Interviewer: What surface does this minibinder cover on its target, archaeal translation initiation factor 5A?

The target sequence is MKEMAEVRELKENRYIIIDEEPCKILSIATSKPGKHGEAKARIDAVGIFDNQKRSVIYPVKHKVAIPIIEKKTAQVISVRGDKVQLMDMETYETFDMDIPEEFKGKIEEGKEIEYLQAMGKKKITRI

The starting binder is GNPVNIYKLAEKAIEEIKRKGGKKLSKEELKEIARRYFPEFDDEDDFEFAFEKFYELWVEEVLLQ

The two are predicted to dock like this:
């Protein structure tokens, strides 16, 4: 799911959809309006799920799509090699995920973790 | 319209410039050639922003590979 916002409303650490991928904004730099043009924002972002860099330039009054980000909690059911089985604490749905490199060896069975969900994709964000 | 991802444009430009034997171009020579692949960025500050993304990839994909 997604909403629309004007580019001038965006801030670092907020989110934007670029090429149908939800991205986290790393930086926004606004140019001053020239005598002949509207102010523009130069945006650097990184895909939340694919970790690919993306950069765009848009007029500050232009509307862009904003992803709806859900921050959720899950319990660790099992850890198997480089994969973890999780159960969402609200819905009790179980699902498997690859363990991100930064969390390898740090995920404990029975503990609750945080993950985010957007546009049908999931990512572990805090253990 | 959605914004055009500069990295997508840059990848395309790199592919074409490499095909034409561009490995030994200086950064400045490369900048002048790259302008042809970023026609939507006729504002110099916008072009500079796009070229820095292009050059980042050029270093990674051409010079270091």
């Amino acid at each position: 799911m997604k909403e629309m916002a004007e580019v001038r409303e965006l801030k670092e650490n907020r989110y934007i959809i670029i090429d149908e991928e939800p991205c986290k904004i790393l930086s926004i730099a606004t140019s001053k309006p020239g005598k002949h043009g509207e102010a523009k924002a130069r945006i650097d972002a990184v895909g939340i799920f694919d970790n690919q860099k993306r950069s765009v330039i848009y007029p500050v009054k232009h509307k862009v799509a904003i992803p709806i980000i859900e921050k959720k909690t899950a319990q660790v059911i099992s850890v198997r090699g480089d994969k973890v089985q999780l159960m969402d604490m609200e819905t009790y749905e179980t699902f498997d995920m690859d363990i991100p490199e930064e969390f390898k060896g740090k995920i404990e069975e029975g503990k609750e973790i945080e993950y985010l969900q957007a546009m049908g994709k999931k990512k572990i964000t805090r253990i | 319209g959605n914004p055009v991802n500069i990295y997508k444009l840059a990848e395309k430009a790199i592919e074409e410039i490499k095909r034409k034997g561009g490995k030994k171009l200086s950064k400045e020579e490369l900048k002048e050639i790259a302008r042809r692949y970023f026609p939507e960025f006729d504002d110099e500050d916008d072009f500079e922003f796009a070229f820095e993304k292009f050059y980042e990839l050029w270093v990674e994909e051409v010079l270091l590979q």

Designer: Mostly a face of beta strands. The target's S55 and I57 lie among its charged K40, R42, D44, K53 and R54, with its Y58 further along and its D19 in a loop. The binder meets them with its first and third helices and nearby loops. All the structures and binding effects here come from computation, not measurement.

Interviewer: Each round builds on the best design so far, the baseline. The binder's P3, in its opening loop, rests against target Y58. Does P3→M leave the target bound more firmly?

Designer: Yes, more firmly, by prediction. M3 keeps that contact and also reaches the target's P59 and H62, probably because a long, flexible side chain covers surface that proline's compact ring cannot. M3 enters the baseline.

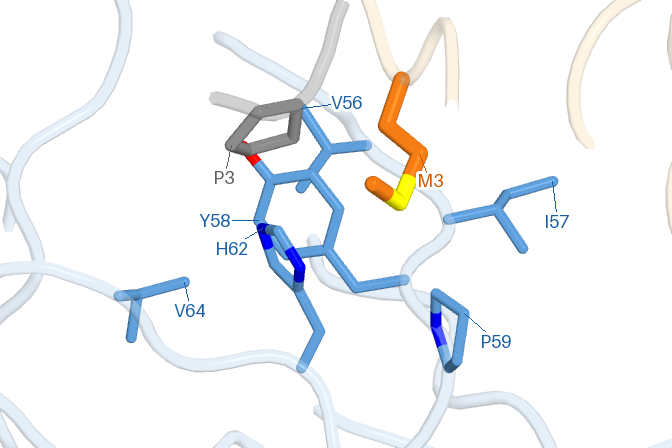
P3→M near target Y58, P59 and H62, with the old side chain gray, the new one orange and target residues blue. Each close-up shows one of several predicted models, with close polar atoms joined by dashes; the discussion ignores those that don't recur across predictions.

Interviewer: The binder's K53, in helix 3, forms a salt bridge with target D44 and touches target S55. K53→Y: good idea or bad idea for binding?

Designer: Bad idea; predicted binding drops sharply, and no reliable bound arrangement emerges. Tyrosine probably costs the charge pairing while adding a bulky ring. Lysine stays.

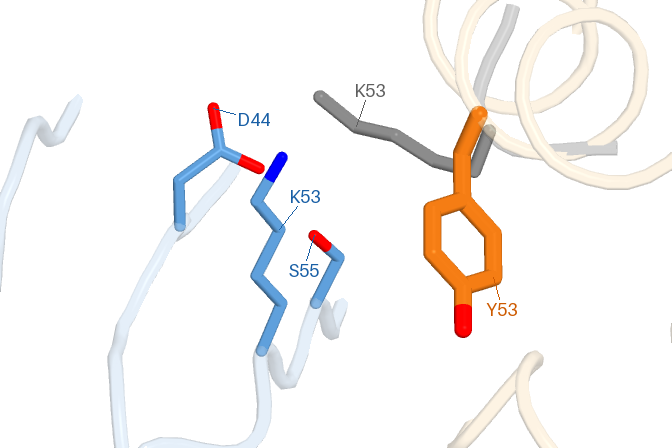
Binder K53→Y, overlaid on the earlier pose, with target D44, K53 and S55.

Interviewer: Binder Y7, in helix 1, lies across the target's K53, R54 and S55. Does Y7→I weaken the interaction?

Designer: Yes, the modelled interaction weakens greatly, so tyrosine remains. I7 no longer reaches target K53. Binder V4 and N5 gain hydrogen bonds to target I57 and D19 respectively, but N5 loses target R54 and S55, and binder M3 loses target P59. The shorter, branched side chain seems to shift the whole loop.

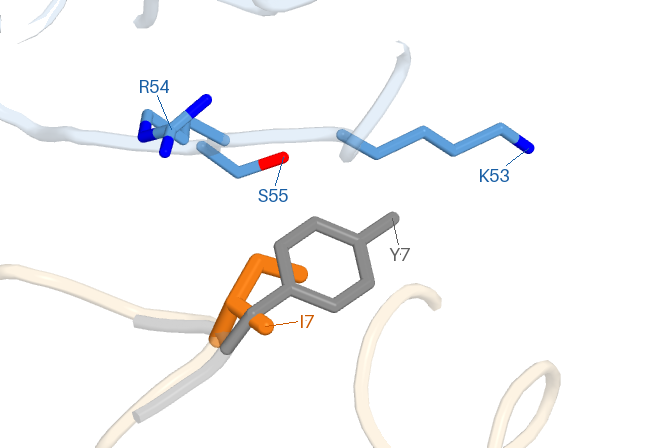
Y7→I beside target K53, R54 and S55.

Interviewer: Next door, binder I6 touches target S55 and I57, with a backbone-to-backbone hydrogen bond to that serine. Could I6→R give a tighter hold?

Designer: No, a far looser hold is predicted, with the binder's placement uncertain. Arginine has the same backbone groups, so I suspect its long, charged side chain fits poorly against the nonpolar target I57. The baseline keeps isoleucine.

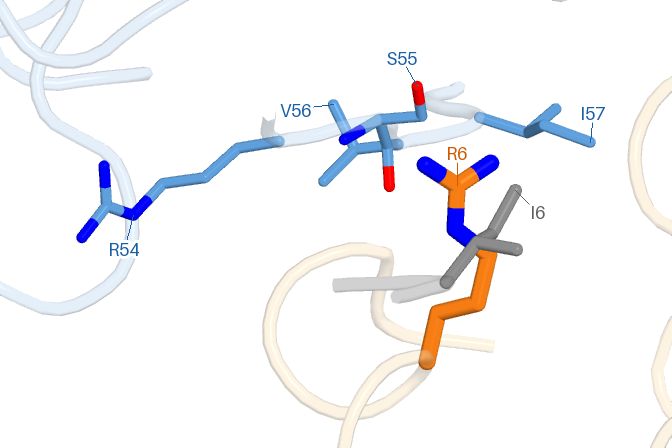
I6→R, superimposed on the earlier pose, with target S55 and I57.

Interviewer: The binder's loop residue N5 touches target R54 and hydrogen-bonds to the backbone of target S55. Its Y7 covers that strand, and its K8 pairs with target D19. Before I order N5→F, Y7→E and K8→E together, do they hurt binding?

Designer: Yes, computed binding suffers badly, and the set is dropped. There is no dependable pose. Losing asparagine's hydrogen bond, removing tyrosine's ring and putting negative charge near target D19 could each contribute.

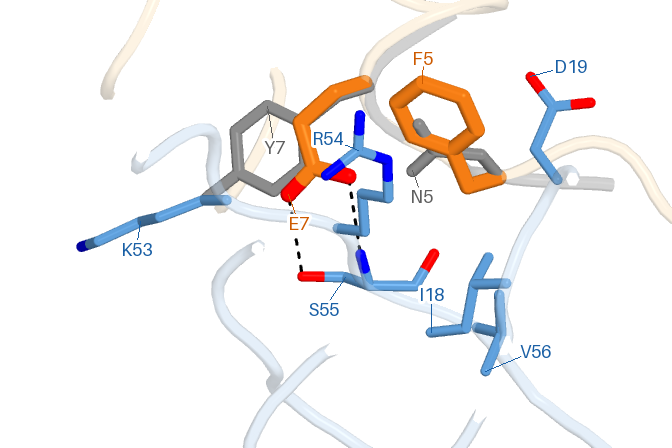
N5→F and Y7→E with target D19, K53, R54 and S55.

Interviewer: In binder helix 3, F49 sits against the target's R42, D44, S55 and I57, while D45 only grazes that arginine. Binder N5 still holds the strand. Is N5→Y with D45→K and F49→N an upgrade?

Designer: No, a steep predicted downgrade, leaving the baseline unchanged. The binder has no convincing placement. Small, polar asparagine may leave a gap where the ring sits, and lysine may repel target R42, but this round cannot separate the three edits.

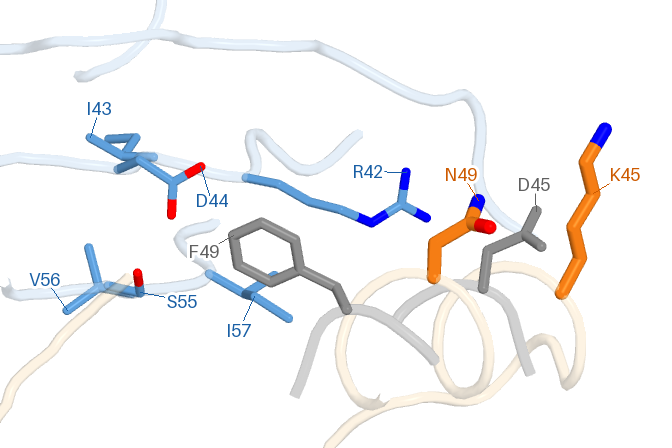
F49→N and D45→K, overlaid on the earlier pose, with target R42, D44, S55 and I57.

Interviewer: F41, in a binder loop, leans on target I57. I'm curious whether F41→Y leaves the target more firmly bound.

Designer: It does in the model, and Y41 is carried forward. The ring still meets target I57, and neighbouring binder D42 gains a salt bridge to target K40. Perhaps the added hydroxyl favors a loop position that brings those charges together.

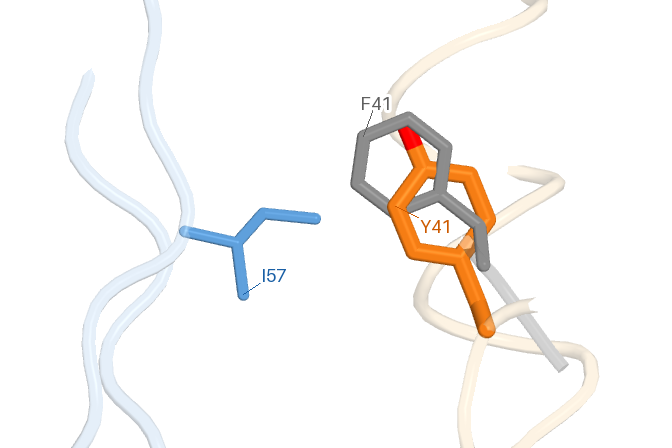
F41→Y beside target I57.

Interviewer: Binder K31, in helix 2, has no lasting contact with the target. Is K31→R a good idea or a bad one?

Designer: Neither, really. Predicted binding holds steady. Arginine keeps the charge and likewise stays off the target, which may be why. The baseline stands.

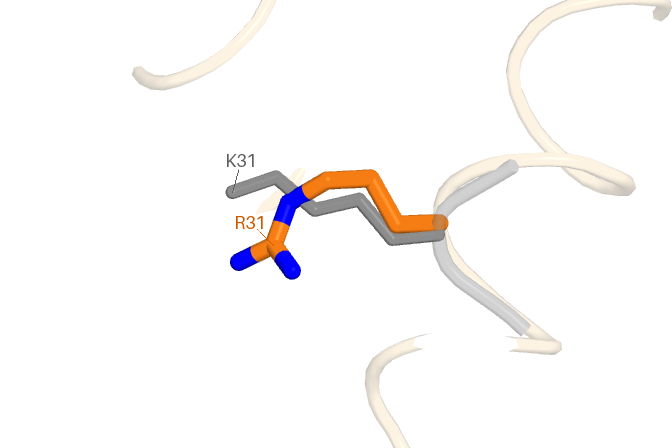
K31→R, with no target residue near enough to draw.

Interviewer: Now Y7→E, R19→K and K53→W. Binder Y7 lies along target K53 to S55, binder K53 pairs with target D44, and R19 in binder helix 1 has no steady partner on the target. Does the combination weaken the interaction?

Designer: Yes, severely, the prediction says, and it is discarded. No trustworthy pose results. Losing the tyrosine packing and the salt bridge seems a likelier cause than the conservative R19→K, though none is isolated here.

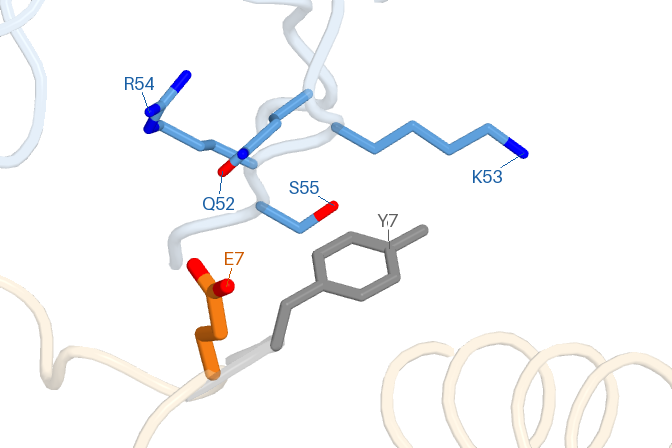
Y7→E, placed on the earlier pose, with target K53, R54 and S55.

Interviewer: The binder's W58, in helix 3, makes no consistent target contact. Could W58→Y tighten the hold?

Designer: No, the expected hold stays similar, so the baseline does too. The tyrosine also stays clear of the target. Binder D42 loses its bridge to target K40, which suggests that pairing is not essential.

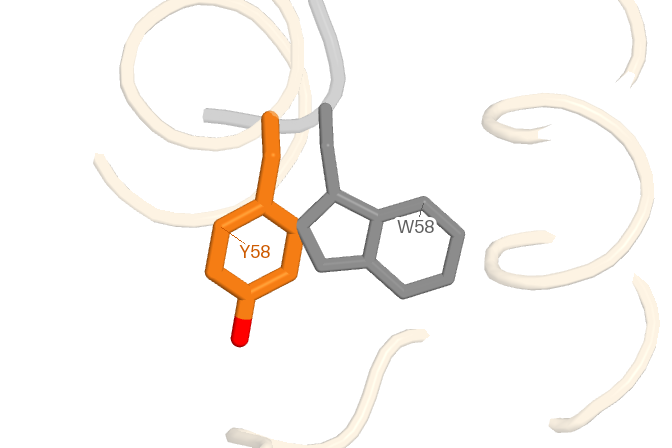
W58→Y, with no target residue close enough to show.

Interviewer: Suppose I order K31→R and W58→Y together with E61→K in binder helix 3. None of the old residues steadily touches the target. Does that hurt binding?

Designer: No, it is actually predicted to help, and all three join the baseline. The new residues don't engage the target either, so contacts don't explain it. The first two are neutral singly, which points to E61→K or to the combination.

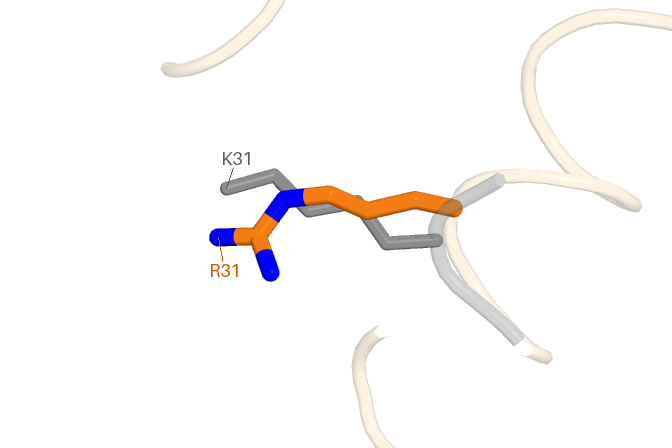
K31→R, with no target residue within drawing range.

Interviewer: Binder M3 spans the target's Y58, P59 and H62. Is M3→I an upgrade?

Designer: No, a computed downgrade. I3 touches only target Y58, presumably because the branched side chain lacks methionine's reach. M3 stays.

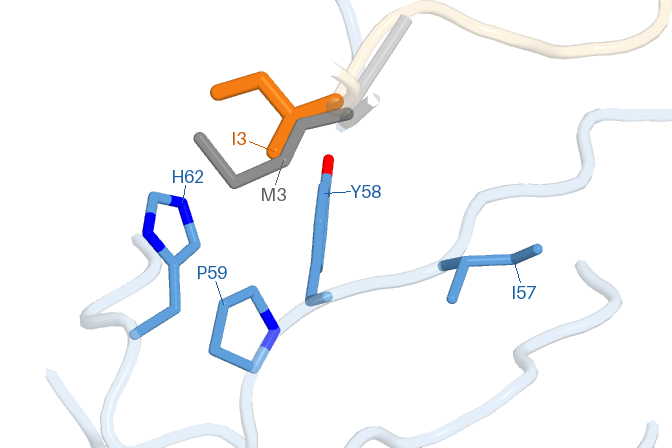
M3→I with target Y58, P59 and H62.

Interviewer: L30, in binder helix 2, has no regular contact with the target. Would L30→M leave the target bound more firmly?

Designer: No, less firmly in the prediction, so leucine is kept. M30 makes no steady contact either, and the interface offers no explanation. An effect on the binder's own packing is only a guess.

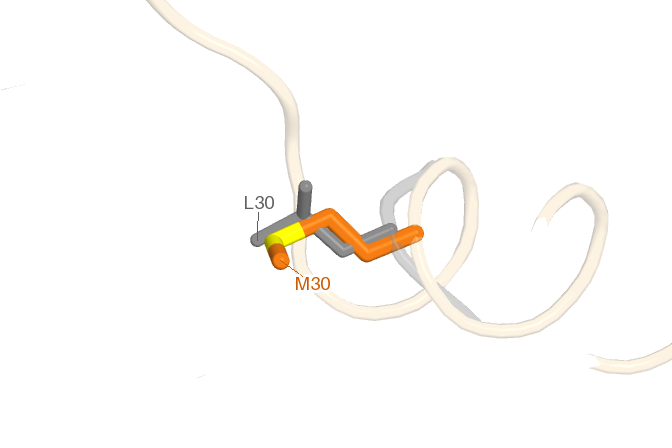
L30→M, with no target residue near enough to appear.

Interviewer: Binder M3 covers target Y58, P59 and H62, while the binder's loop D42 and helix 3 E56 pair with target K40 and K53 respectively. M3→F, D42→Y and E56→S: good idea or bad?

Designer: Bad idea; modelled binding drops, and the baseline holds. F3 keeps methionine's partners, but Y42 and S56 lose hold of the target. The missing salt bridges are a plausible cause, although phenylalanine might also fit less well.

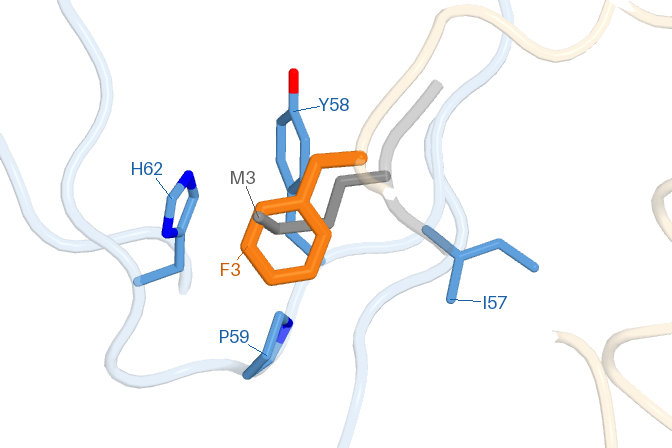
M3→F beside target Y58, P59 and H62.

Interviewer: With binder M3 still on that patch, does the reversion M3→P weaken the interaction?

Designer: Yes, it weakens the predicted interaction. Proline keeps target Y58 but gives up target P59 and H62, as isoleucine does, which again argues for reach. Methionine remains.

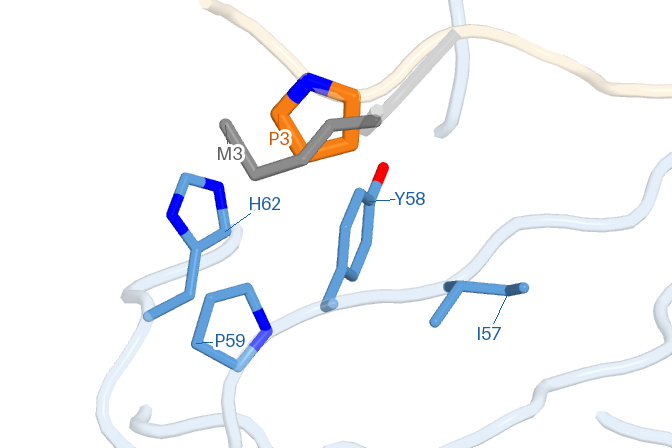
M3→P near target Y58, P59 and H62.

Interviewer: Binder Y7 rests on target K53 to S55, binder K8 bridges to target D19, and E60 in binder helix 3 has no stable target contact. Could Y7→E, K8→E and E60→K give a tighter hold?

Designer: No, the computed hold is far looser, and none is kept. E7 retains the strand contacts and adds hydrogen bonds to target S55, but E8 sits near the like-charged target D19. Binder N5 trades its hydrogen bond to target S55 for one to that aspartate, and binder E56 loses target K53. Repulsion and lost salt bridges may outweigh the new bonds.

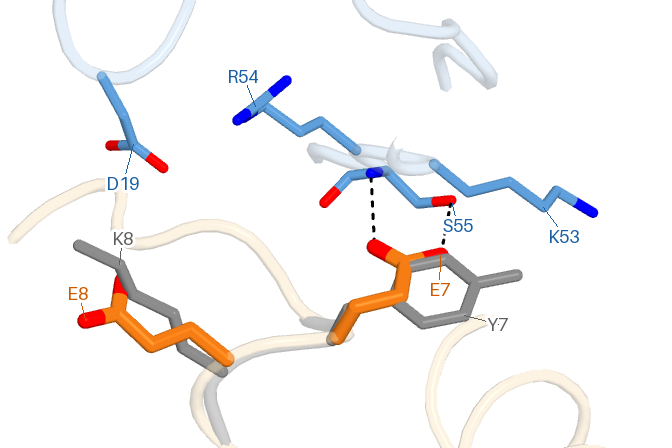
Y7→E and K8→E with target D19, K53, R54 and S55.

Interviewer: Binder F49 presses on the target's R42, D44, S55 and I57. Before F49→R goes on the order sheet, does it hurt binding?

Designer: Yes, binding is expected to suffer heavily, with no clear docking position. Arginine could in principle pair with target D44, but it probably sacrifices the ring's packing and brings positive charge near target R42. Phenylalanine stays.

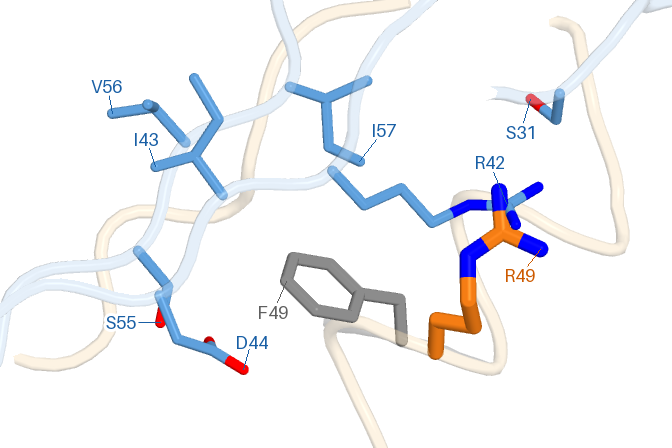
F49→R, overlaid on the earlier pose, with target R42, D44, S55 and I57.

Interviewer: Which design comes out best?

Designer: The one carrying P3→M, K31→R, F41→Y, W58→Y and E61→K. It is predicted to bind far better than the start, through a confidently modelled interface.

Its sequence is GNMVNIYKLAEKAIEEIKRKGGKKLSKEELREIARRYFPEYDDEDDFEFAFEKFYELYVEKVLLQ

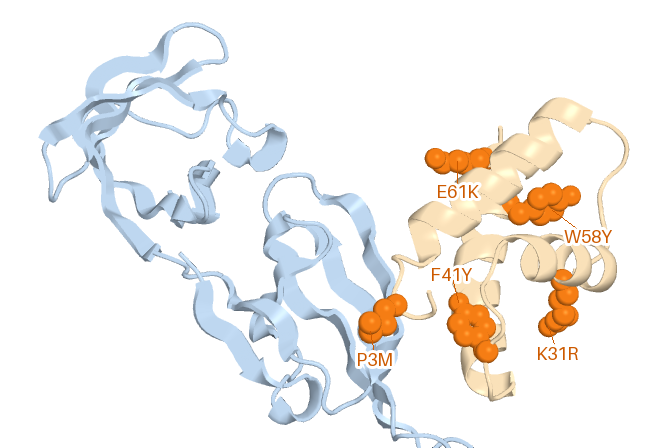
The final complex, with the target pale blue, the binder pale orange and side chains that differ from the start as orange spheres.

Interviewer: So what does this target want from a binder?

Designer: The predictions favor nonpolar and aromatic packing along the target strand from K53 to I57. On the binder, that means isoleucine at 6 with its backbone hydrogen bond, tyrosine at 7 and phenylalanine at 49, with N5 hydrogen-bonding alongside. They prefer tyrosine to phenylalanine at 41, and methionine at 3, long enough to reach target P59 and H62.

Around that core they favor complementary charges: binder K8 with target D19, binder K53 with target D44, binder E56 with target K53, and the binder's D42, D43 and D46 facing the target's K40 and R42. Not all of these pairs are tested singly.

They argue against arginine at binder positions 6 or 49, isoleucine at 7, shorter side chains at 3, an aromatic at 53, and combinations that make 7 and 8 acidic. Away from the interface, they favor keeping the binder's L30 and taking its R31, Y58 and K61 as a set, for reasons the contacts do not reveal.